Sequence variants of a nanobody designed against a YchJ-like protein

The target was the YchJ-like middle NTF2-like domain-containing protein from Micrococcales.

Target sequence, possibly a single domain: MFSDMANRDAADSRDSIATAEGLMRSRFEAYRDGDAAWVLRSWHPSTRPSEVDLGDGPTWRRLQIVDTVAGGEGDTEGVVEFRASYMDDGVAGVMQERSRFVRESGRWFYLDGVVR

Starting nanobody (VHH), numbered sequentially rather than by an antibody scheme: QVQLVESGGGMVQPGGSLRLSCAASGFTSDNYTDSWVRRAPGKGPEWVSDITGLGGDTWYADSVKGRFTISRDNAKNTLYLQMNSLKPEDTALYYCARRVSRSLNMKRHWGQGTQVTVSS

The two are predicted to dock like this:
């Protein structure tokens, strides 16, 4: 009964994150730490994959926010551009994405993004 | 079944040129980054160059800037590395790779590698 702590539909204290940038930071931490439930719960239903496999991903190291457009406490849309550094198969790398976020019913969601 | 197949390696004299190719097949996503990575004898992997998806932005390691050019032919789904002014230190096994991503959910696929040897 008490063993199912990874349910993506369960309420989460991170549901109260106030900004798109805050959500992006929480999603980075979830990817880094293998928290698939939060990755899925923070993803907008219209674009959400049915599952994520974080076991074969890179080792995420550092997140740098390089730009934001809107996404504040009073907004319902936001854009966050970021660089994320990683180590994968002994090779250091950086990926950059310009990501869209939307707020619905008081919750921010990741919508989609384009790698740069 | 995704696949990346490199070709175009060989032996060349210092100052010479080679063009590497990497044929991609079986991929369904268009949100990806293609890379060349090389492994010199006795050394770990060294990133050489990236190009995003449909012929987007390009990036180069400092050691190859001005000498190497990464490109893609989207109609042939083929990645290229034009290598000019080759030096002995460019000798390595060159791999192509494709990183497919949705957010930070990223998976990297590797080719088998093609050997480049620069010597007189």
């Amino acid at each position: 009964m008490f063993s199912d702590m990874a349910n993506r539909d369960a309420a989460d204290s991170r549901d109260s994150i106030a900004t798109a940038e805050g959500l992006m930071r929480s999603r980075f931490e979830a990817y880094r730490d293998g928290d698939a439930a939060w990755v899925l719960r923070s993803w907008h239903p219209s674009t959400r994959p049915s599952e994520v496999d974080l076991g074969d991903g890179p080792t995420w190291r550092r997140l740098q926010i390089v730009d934001t457009v809107a996404g504040g406490e009073g907004d319902t849309e936001g854009v966050v551009e970021f660089r994320a550094s990683y180590m994968d198969d002994g090779v250091a790398g950086v990926m950059q994405e310009r990501s869209r976020f939307v707020r619905e019913s008081g919750r921010w969601f990741y919508l989609d993004g384009v790698v740069r | 079944q995704v696949q990346l197949v490199e070709s175009g390696g060989g032996m060349v004299q210092p100052g010479g040129s080679l063009r590497l190719s990497c044929a991609a097949s079986g991929f369904t996503s268009d949100n990806y980054t293609d890379s060349w990575v090389r492994r010199a004898p006795g050394k770990g992997p060294e990133w050489v160059s990236d190009i995003t998806g449909l012929g987007g932005d390009t990036w180069y390691a400092d050691s190859v800037k001005g000498r190497f050019t990464i490109s893609r032919d989207n109609a042939k789904n083929t990645l290229y590395l034009q290598m000019n002014s080759l030096k002995p230190e460019d000798t390595a096994l060159y791999y192509c790779a494709r990183r497919v991503s949705r957010s930070l959910n990223m998976k990297r696929h590797w080719g088998q590698g093609t050997q480049v040897t620069v010597s007189s």

Every structure and binding outcome described here was predicted by computation, and none was measured.

(1) The first variant put tryptophan in place of Asn31 (CDR1), glutamine in place of Thr52 (CDR2) and tyrosine in place of Asn105 (CDR3) in the nanobody. Asn31 had hydrogen-bonded to the backbone of target Val115, while Thr52 and Asn105 had rested against target Arg116 and Tyr31, respectively. The variant ranked far worse than the starting design, which remained the current lead. No reliable binding mode emerged, perhaps because three larger side chains crowded the interface.

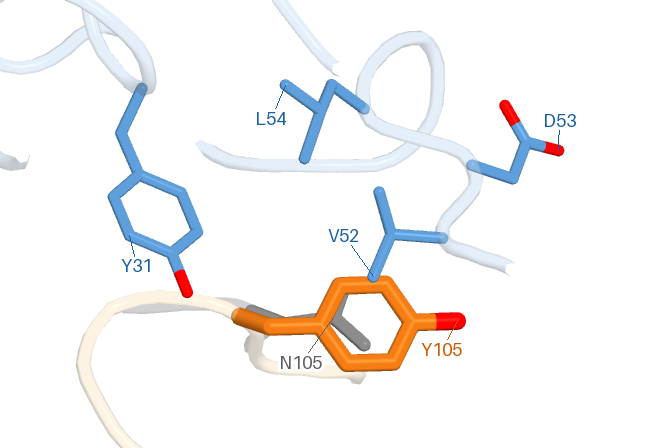
Tyrosine in place of binder Asn105 near target Tyr31 and Val52, with the old side chain gray, the new one orange and target residues blue. Dashes in these pictures mark polar contacts in a single prediction; some don't hold up in repeat predictions, and the text doesn't count them.

(2) Aspartate was tried in place of CDR3 Arg102, which had lain against target Trp43 and Pro49 and hydrogen-bonded to the backbone of target Thr47. Predicted binding was much worse, and the nanobody could not be placed with confidence. A short, charged side chain probably suited this nonpolar patch less well than the long hydrocarbon stem of arginine.

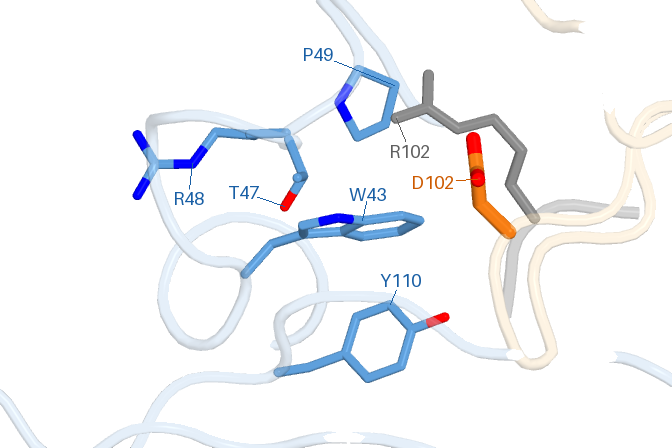
Aspartate in place of binder Arg102, beside target Trp43, Thr47 and Pro49.

(3) Threonine was put in place of CDR3 Arg108, a salt-bridge partner of target Asp88. This variant came out ahead in the prediction and became the current lead. Thr108 only grazed Asp88, and binder Arg99 stopped packing against target Tyr86, but binder Leu54 reached target Val114 and the backbone of binder Ser103 hydrogen-bonded to target Glu97. The local contacts did not explain the gain, which may have reflected a resettling of the wider interface.

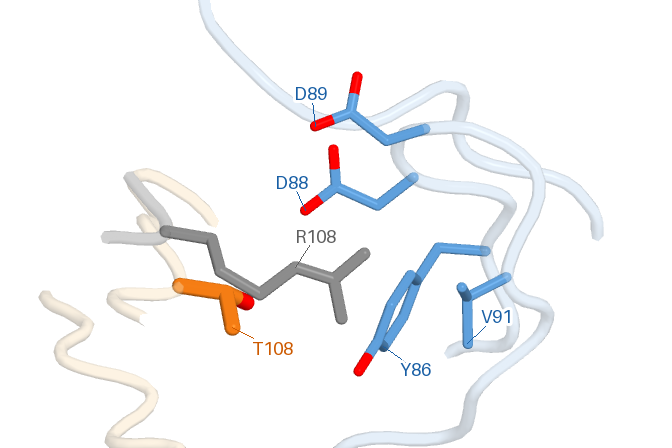
Threonine in place of binder Arg108, beside target Tyr86, Asp88 and Asp89.

(4) This variant combined serine in place of Asn31, phenylalanine in place of Arg99 (CDR3) and aspartate in place of Asn105. All three binder residues had formed hydrogen bonds with the target: Asn31 with the backbone of Gly113 and Val115, Arg99 with Tyr86, and Asn105 with Tyr31. The combination ranked far worse than the current lead. Its placement was uncertain, and although disruption of those bonds was a plausible cause, no single change could be blamed.

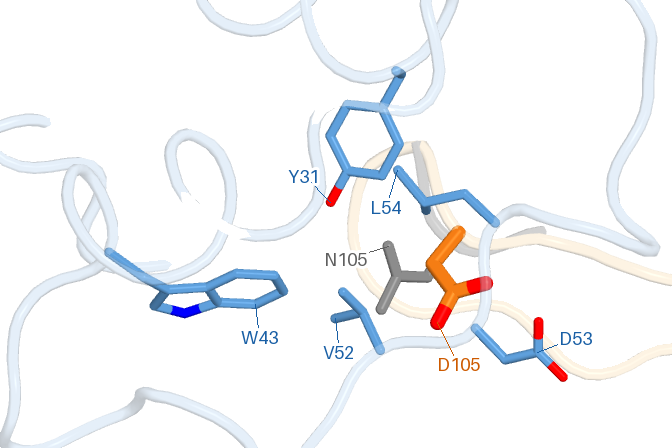
Aspartate in place of binder Asn105, near target Tyr31, Trp43 and Asp53.

(5) Alanine was introduced in place of CDR1 Thr33, which had made only marginal contact with target Val115. The variant was predicted to bind worse. Ala33 was equally peripheral, while binder Asn105 lost its packing against target Trp43, suggesting an indirect effect on how the loops were supported.

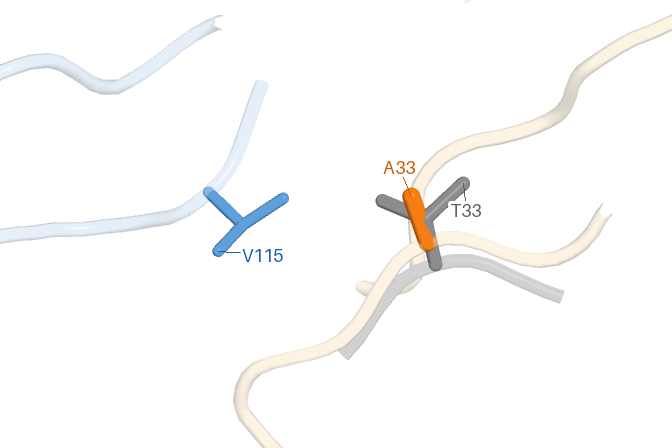
Alanine in place of binder Thr33, near target Val115.

(6) Histidine was tried in place of CDR3 Ser101, which had scarcely reached target Met95 and Val115. The variant ranked better and was carried forward as the current lead. His101 packed against both strand residues, its ring probably filling space that serine had left open. Binder Pro45 and Met106 gained contacts with target Gly90 and Asp88, respectively, and the backbone of binder Leu104 hydrogen-bonded to target Trp60, although the contacts gained in variant 3 were lost.

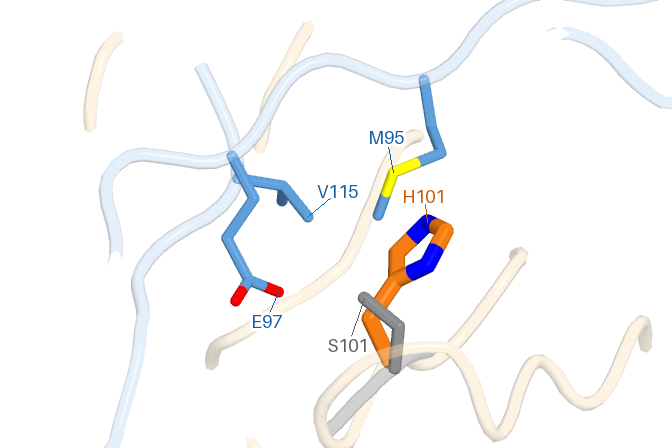
Histidine in place of binder Ser101, beside target Met95, Glu97 and Val115.

(7) The binder received lysine in place of Asn31, phenylalanine in place of Asn105 and leucine in place of Met106 (CDR3). The asparagines had made the hydrogen bonds described above, and Met106 had touched target Pro58, Tyr86 and Asp88. This variant came out far behind in the prediction. Lys31 and Phe105 packed against the former partners without hydrogen-bonding, Phe105 also reached target Trp43 and Val52, and Leu106 lost the Asp88 contact. Added packing apparently did not compensate for the missing polar interactions.

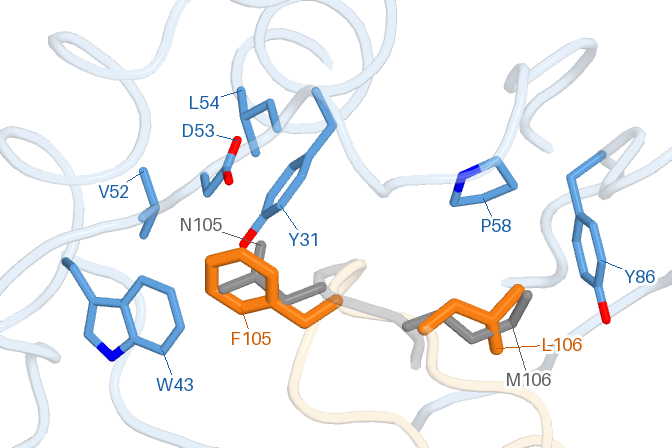
Leucine in place of binder Met106 and phenylalanine in place of Asn105, among target Tyr31, Trp43, Pro58 and Tyr86.

(8) The changes were phenylalanine in place of Tyr32 (CDR1), glutamate in place of Asp57 (CDR2) and alanine in place of Ser103 (CDR3). The first two residues had been peripheral, whereas Ser103 had hydrogen-bonded to target Arg27 amid target Tyr31, Trp43 and Tyr110. The variant ranked far worse. Glu57 gained a salt bridge with target Arg116, but Ala103 lost the Arg27 bond and Tyr31 contact, and binder Asn31 lost both backbone bonds. Removal of the serine hydroxyl may have mattered, though it was not tested alone.

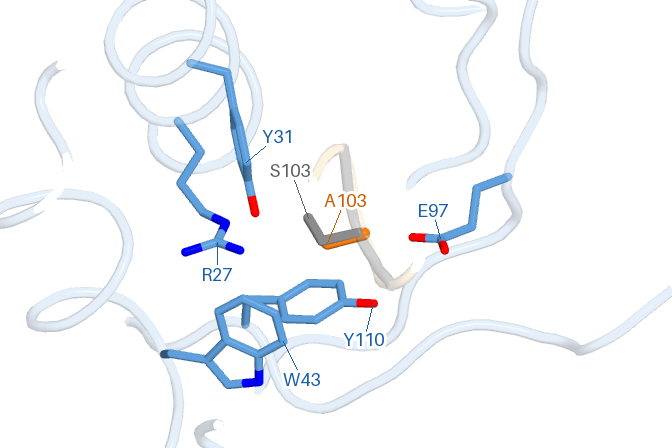
Alanine in place of binder Ser103, among target Arg27, Tyr31, Trp43 and Tyr110.

(9) Aspartate was put in place of binder Asn31, whose partners had been the backbone groups of target Gly113 and Val115. Binding was predicted to be far worse. Asp31 kept the Val115 hydrogen bond but not the one to Gly113, and sat near the like charge of target Glu97. Asparagine can both donate and accept hydrogen bonds, whereas a carboxylate only accepts, so a missing donor and charge repulsion probably both contributed.

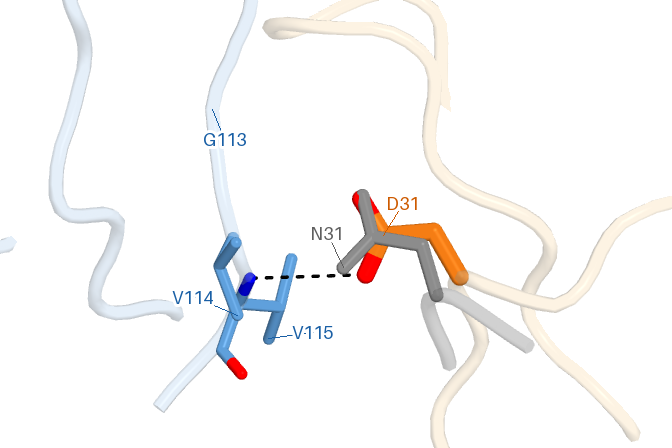
Aspartate in place of binder Asn31, alongside target Gly113, Val114 and Val115.

(10) This variant carried asparagine in place of binder Tyr32, methionine in place of Arg99 and phenylalanine in place of Met106. On the target, Tyr32 had brushed Val115, Arg99 had hydrogen-bonded to Tyr86 and formed a salt bridge with Asp88, and Met106 had touched Pro58, Tyr86 and Asp88. The prediction put the variant far behind the current lead. Asn32 stayed peripheral and Phe106 added contact with target Trp60, but Met99 hardly reached Tyr86. Loss of the arginine's polar interactions was one likely contributor.

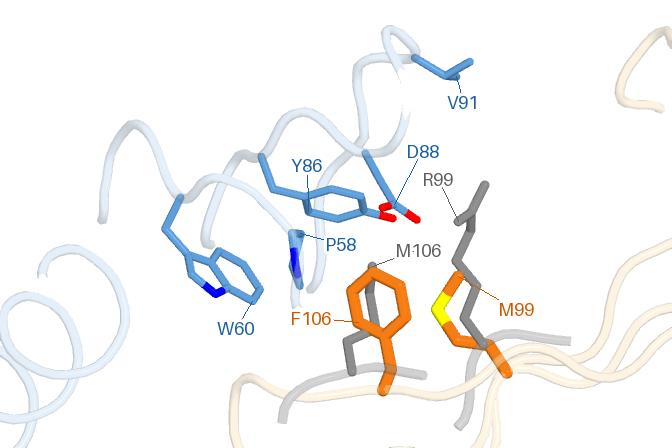
Phenylalanine in place of binder Met106 and methionine in place of Arg99, near target Pro58, Trp60, Tyr86 and Asp88.

(11) Valine was tested in place of CDR3 Leu104, which had occupied a pocket formed by target Phe28, Tyr31, Trp60, Phe82 and Met95. The variant ranked much worse. Val104 no longer reached Phe28 or Met95, and its backbone hydrogen bond to Trp60 was gone. The shorter side chain probably underfilled this hydrophobic pocket between helix and strands.

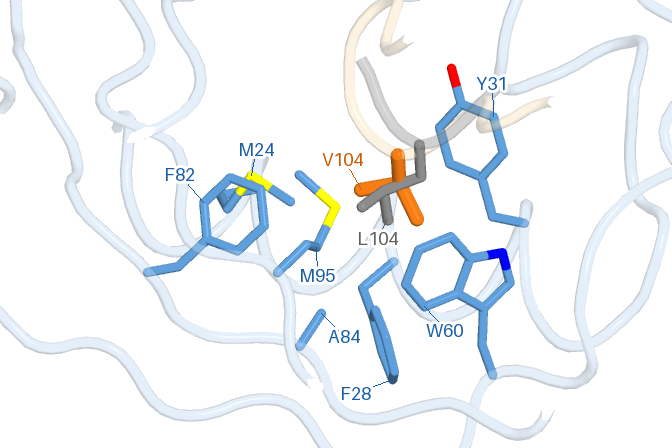
Valine in place of binder Leu104, among target Phe28, Tyr31, Trp60, Phe82 and Met95.

(12) Alanine in place of Gly53 (CDR2) was combined with serine in place of His101 and leucine in place of Met106. Gly53 had made no stable contact, His101 had covered target Met95 and Val115, and Met106 had touched target Pro58, Tyr86 and Asp88. The variant was predicted to bind far worse. Ala53 found no partner, Ser101 made only glancing contacts, and Leu106 exchanged Asp88 for target Trp60 and Met95. Reversing the change from variant 6 probably accounted for part of the loss.

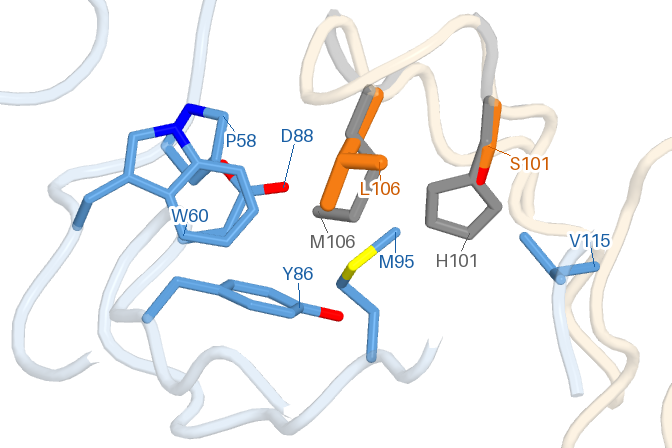
Leucine in place of binder Met106 and serine in place of His101, near target Pro58, Tyr86, Met95 and Val115.

(13) The binder received isoleucine in place of Leu54 (CDR2), serine in place of Asp57 and leucine in place of Arg102. In the current lead, Leu54 had lacked a consistent partner, Asp57 had grazed target Arg116, and Arg102 had contacted target Trp43, Pro49 and Thr47. The variant came out ahead in the prediction, and all three changes were carried forward. Ile54 packed against target Val114, binder Thr52 gained contact with target Val115, and Ser57 remained marginal. Leu102 covered Trp43 and Pro49 without the Thr47 hydrogen bond, suggesting that nonpolar contact sufficed there, although the gain could not be assigned to one change.

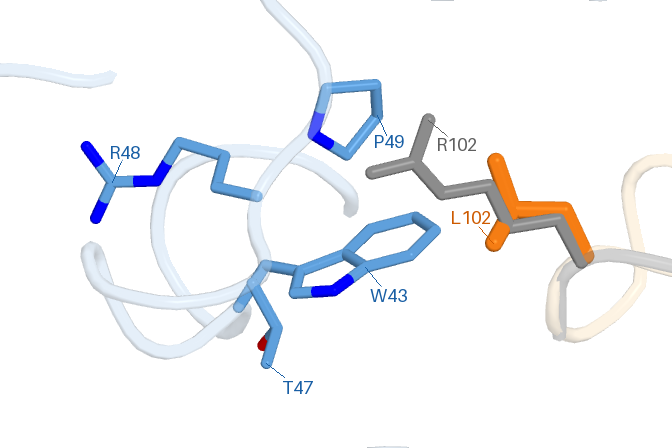
Leucine in place of binder Arg102, beside target Trp43, Thr47 and Pro49.

(14) Within CDR3, glutamine was put in place of both Arg99 and Leu104, and isoleucine in place of Met106. Arg99 had engaged target Tyr86 and Asp88, Leu104 had filled the hydrophobic pocket, and Met106 had rested on target Pro58, Tyr86 and Asp88. This variant ranked far worse, and no dependable complex was obtained. Burying a polar amide in the pocket would probably be costly, but the other changes may also have contributed.

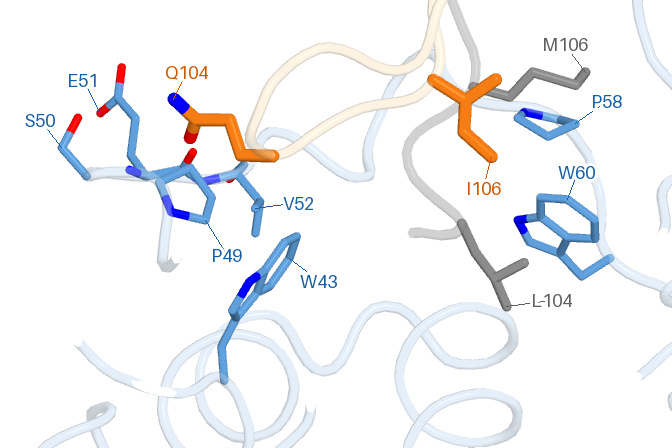
Glutamine in place of binder Leu104 and isoleucine in place of Met106, superimposed on the earlier design's pose with target Trp43, Val52, Pro58 and Trp60.

(15) This variant had leucine in place of binder Asn31, valine in place of His101 and glutamate in place of Thr108. On the target, Asn31 had bonded to the Gly113 and Val115 backbone, His101 had touched Met95 and Val115, and Thr108 had by now formed a hydrogen bond with Asp88. Predicted binding was far worse, with no well-defined position for the nanobody. Leucine's inability to form side-chain hydrogen bonds and repulsion between glutamate and Asp88 were both possible causes.

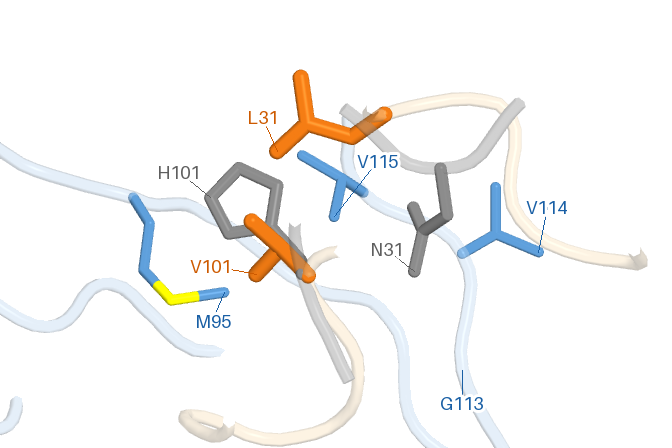
Leucine in place of binder Asn31 and valine in place of His101, near target Met95, Gly113 and Val115.

(16) Tryptophan was tested in place of binder Leu104, the occupant of the target's hydrophobic pocket. The variant came out far behind in the prediction. Trp104 kept all of leucine's partners and added target Leu63 and Ala84, but neighbouring binder Ser103 and Asn105 lost packing against target Tyr31 and Val52, respectively. The large ring may have displaced the loop; together with variant 11, this suggested a pocket suited to leucine's size.

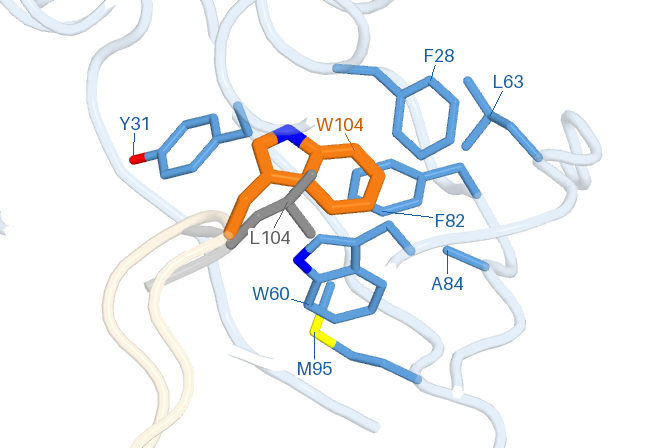
Tryptophan in place of binder Leu104, among target Phe28, Trp60, Leu63, Phe82 and Ala84.

(17) Glycine was introduced in place of both binder Asn31 and Arg99, with proline in place of Ile54. Asn31 and Ile54 had engaged the target strand from Gly113 to Val115, and Arg99 had held target Tyr86 and Asp88. The variant ranked much worse than the current lead. Gly31 and Pro54 only skimmed target Val115, and Gly99 made no lasting contact. The changes probably weakened two separate parts of the interface and may also have altered loop shape.

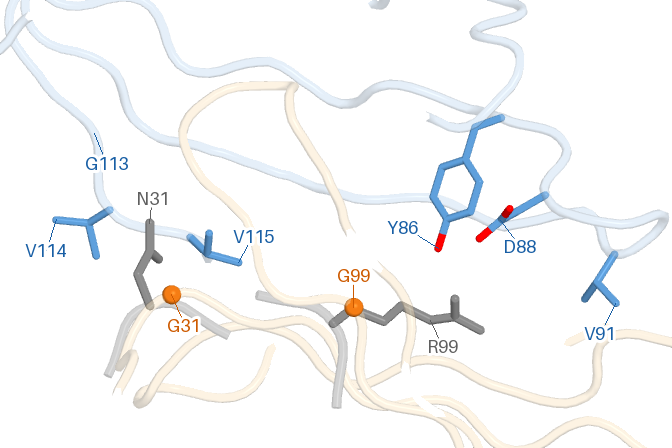
Glycine in place of binder Asn31 and Arg99, with target Tyr86, Asp88, Gly113 and Val115.

(18) Serine alone was put in place of binder Asn31, which had hydrogen-bonded to the backbone of target Gly113 and Val115. This variant was predicted to bind far worse. Ser31 formed neither bond, and binder Thr52 lost its contact with target Val115. Serine was probably too short to bridge the two backbone sites, so polarity alone appeared insufficient.

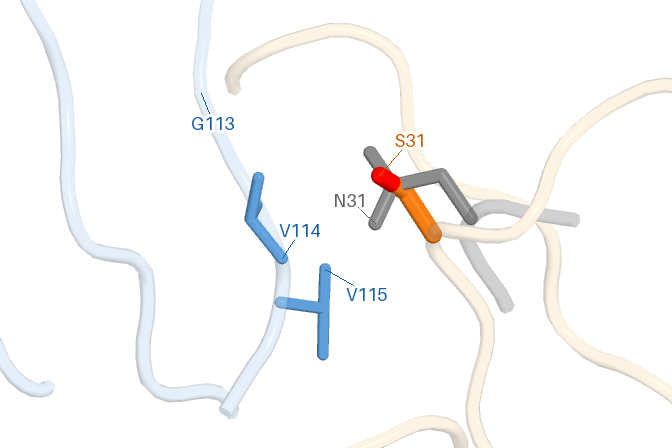
Serine in place of binder Asn31, alongside target Gly113, Val114 and Val115.

Variant 13 was the best design overall, differing from the starting nanobody by Ile54, Ser57, His101, Leu102 and Thr108. It ranked far better than the start, and its interface was predicted with confidence.

Final sequence: QVQLVESGGGMVQPGGSLRLSCAASGFTSDNYTDSWVRRAPGKGPEWVSDITGIGGSTWYADSVKGRFTISRDNAKNTLYLQMNSLKPEDTALYYCARRVHLSLNMKTHWGQGTQVTVSS

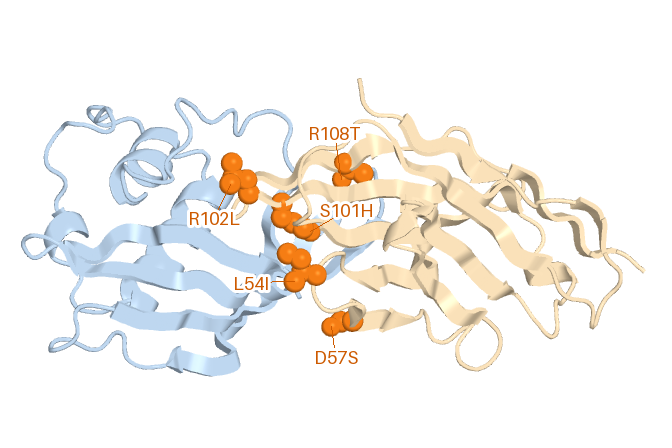
The final complex, with the target pale blue, the binder pale orange and side chains that differ from the start as orange spheres.

The predictions favored an interface centred on CDR3, with binder Leu104 in the pocket formed by target Phe28, Tyr31, Trp60, Phe82 and Met95. Around it they favored histidine at binder position 101 against target Met95 and Val115, and a side chain with nonpolar reach at 102 against target Trp43 and Pro49. Binder Arg99, Ser103 and Asn105 supplied hydrogen bonds to target Tyr86, Arg27 and Tyr31, respectively, while Met106 packed against target Pro58 and Tyr86, although these four were changed only in combinations. Near target Asp88, which paired with binder Arg99, threonine was preferred to arginine at 108.

Outside CDR3, the predictions favored asparagine at binder position 31 to bond with the target backbone at Gly113 and Val115, and threonine over alanine at 33; isoleucine at 54 fitted against target Val114. They disfavored aspartate or serine at 31, aspartate at 102, and the smaller valine or bulkier tryptophan at 104. Combinations that gave up the hydrogen bonds of binder positions 31, 99, 103 or 105 ranked worse even when they added other contacts.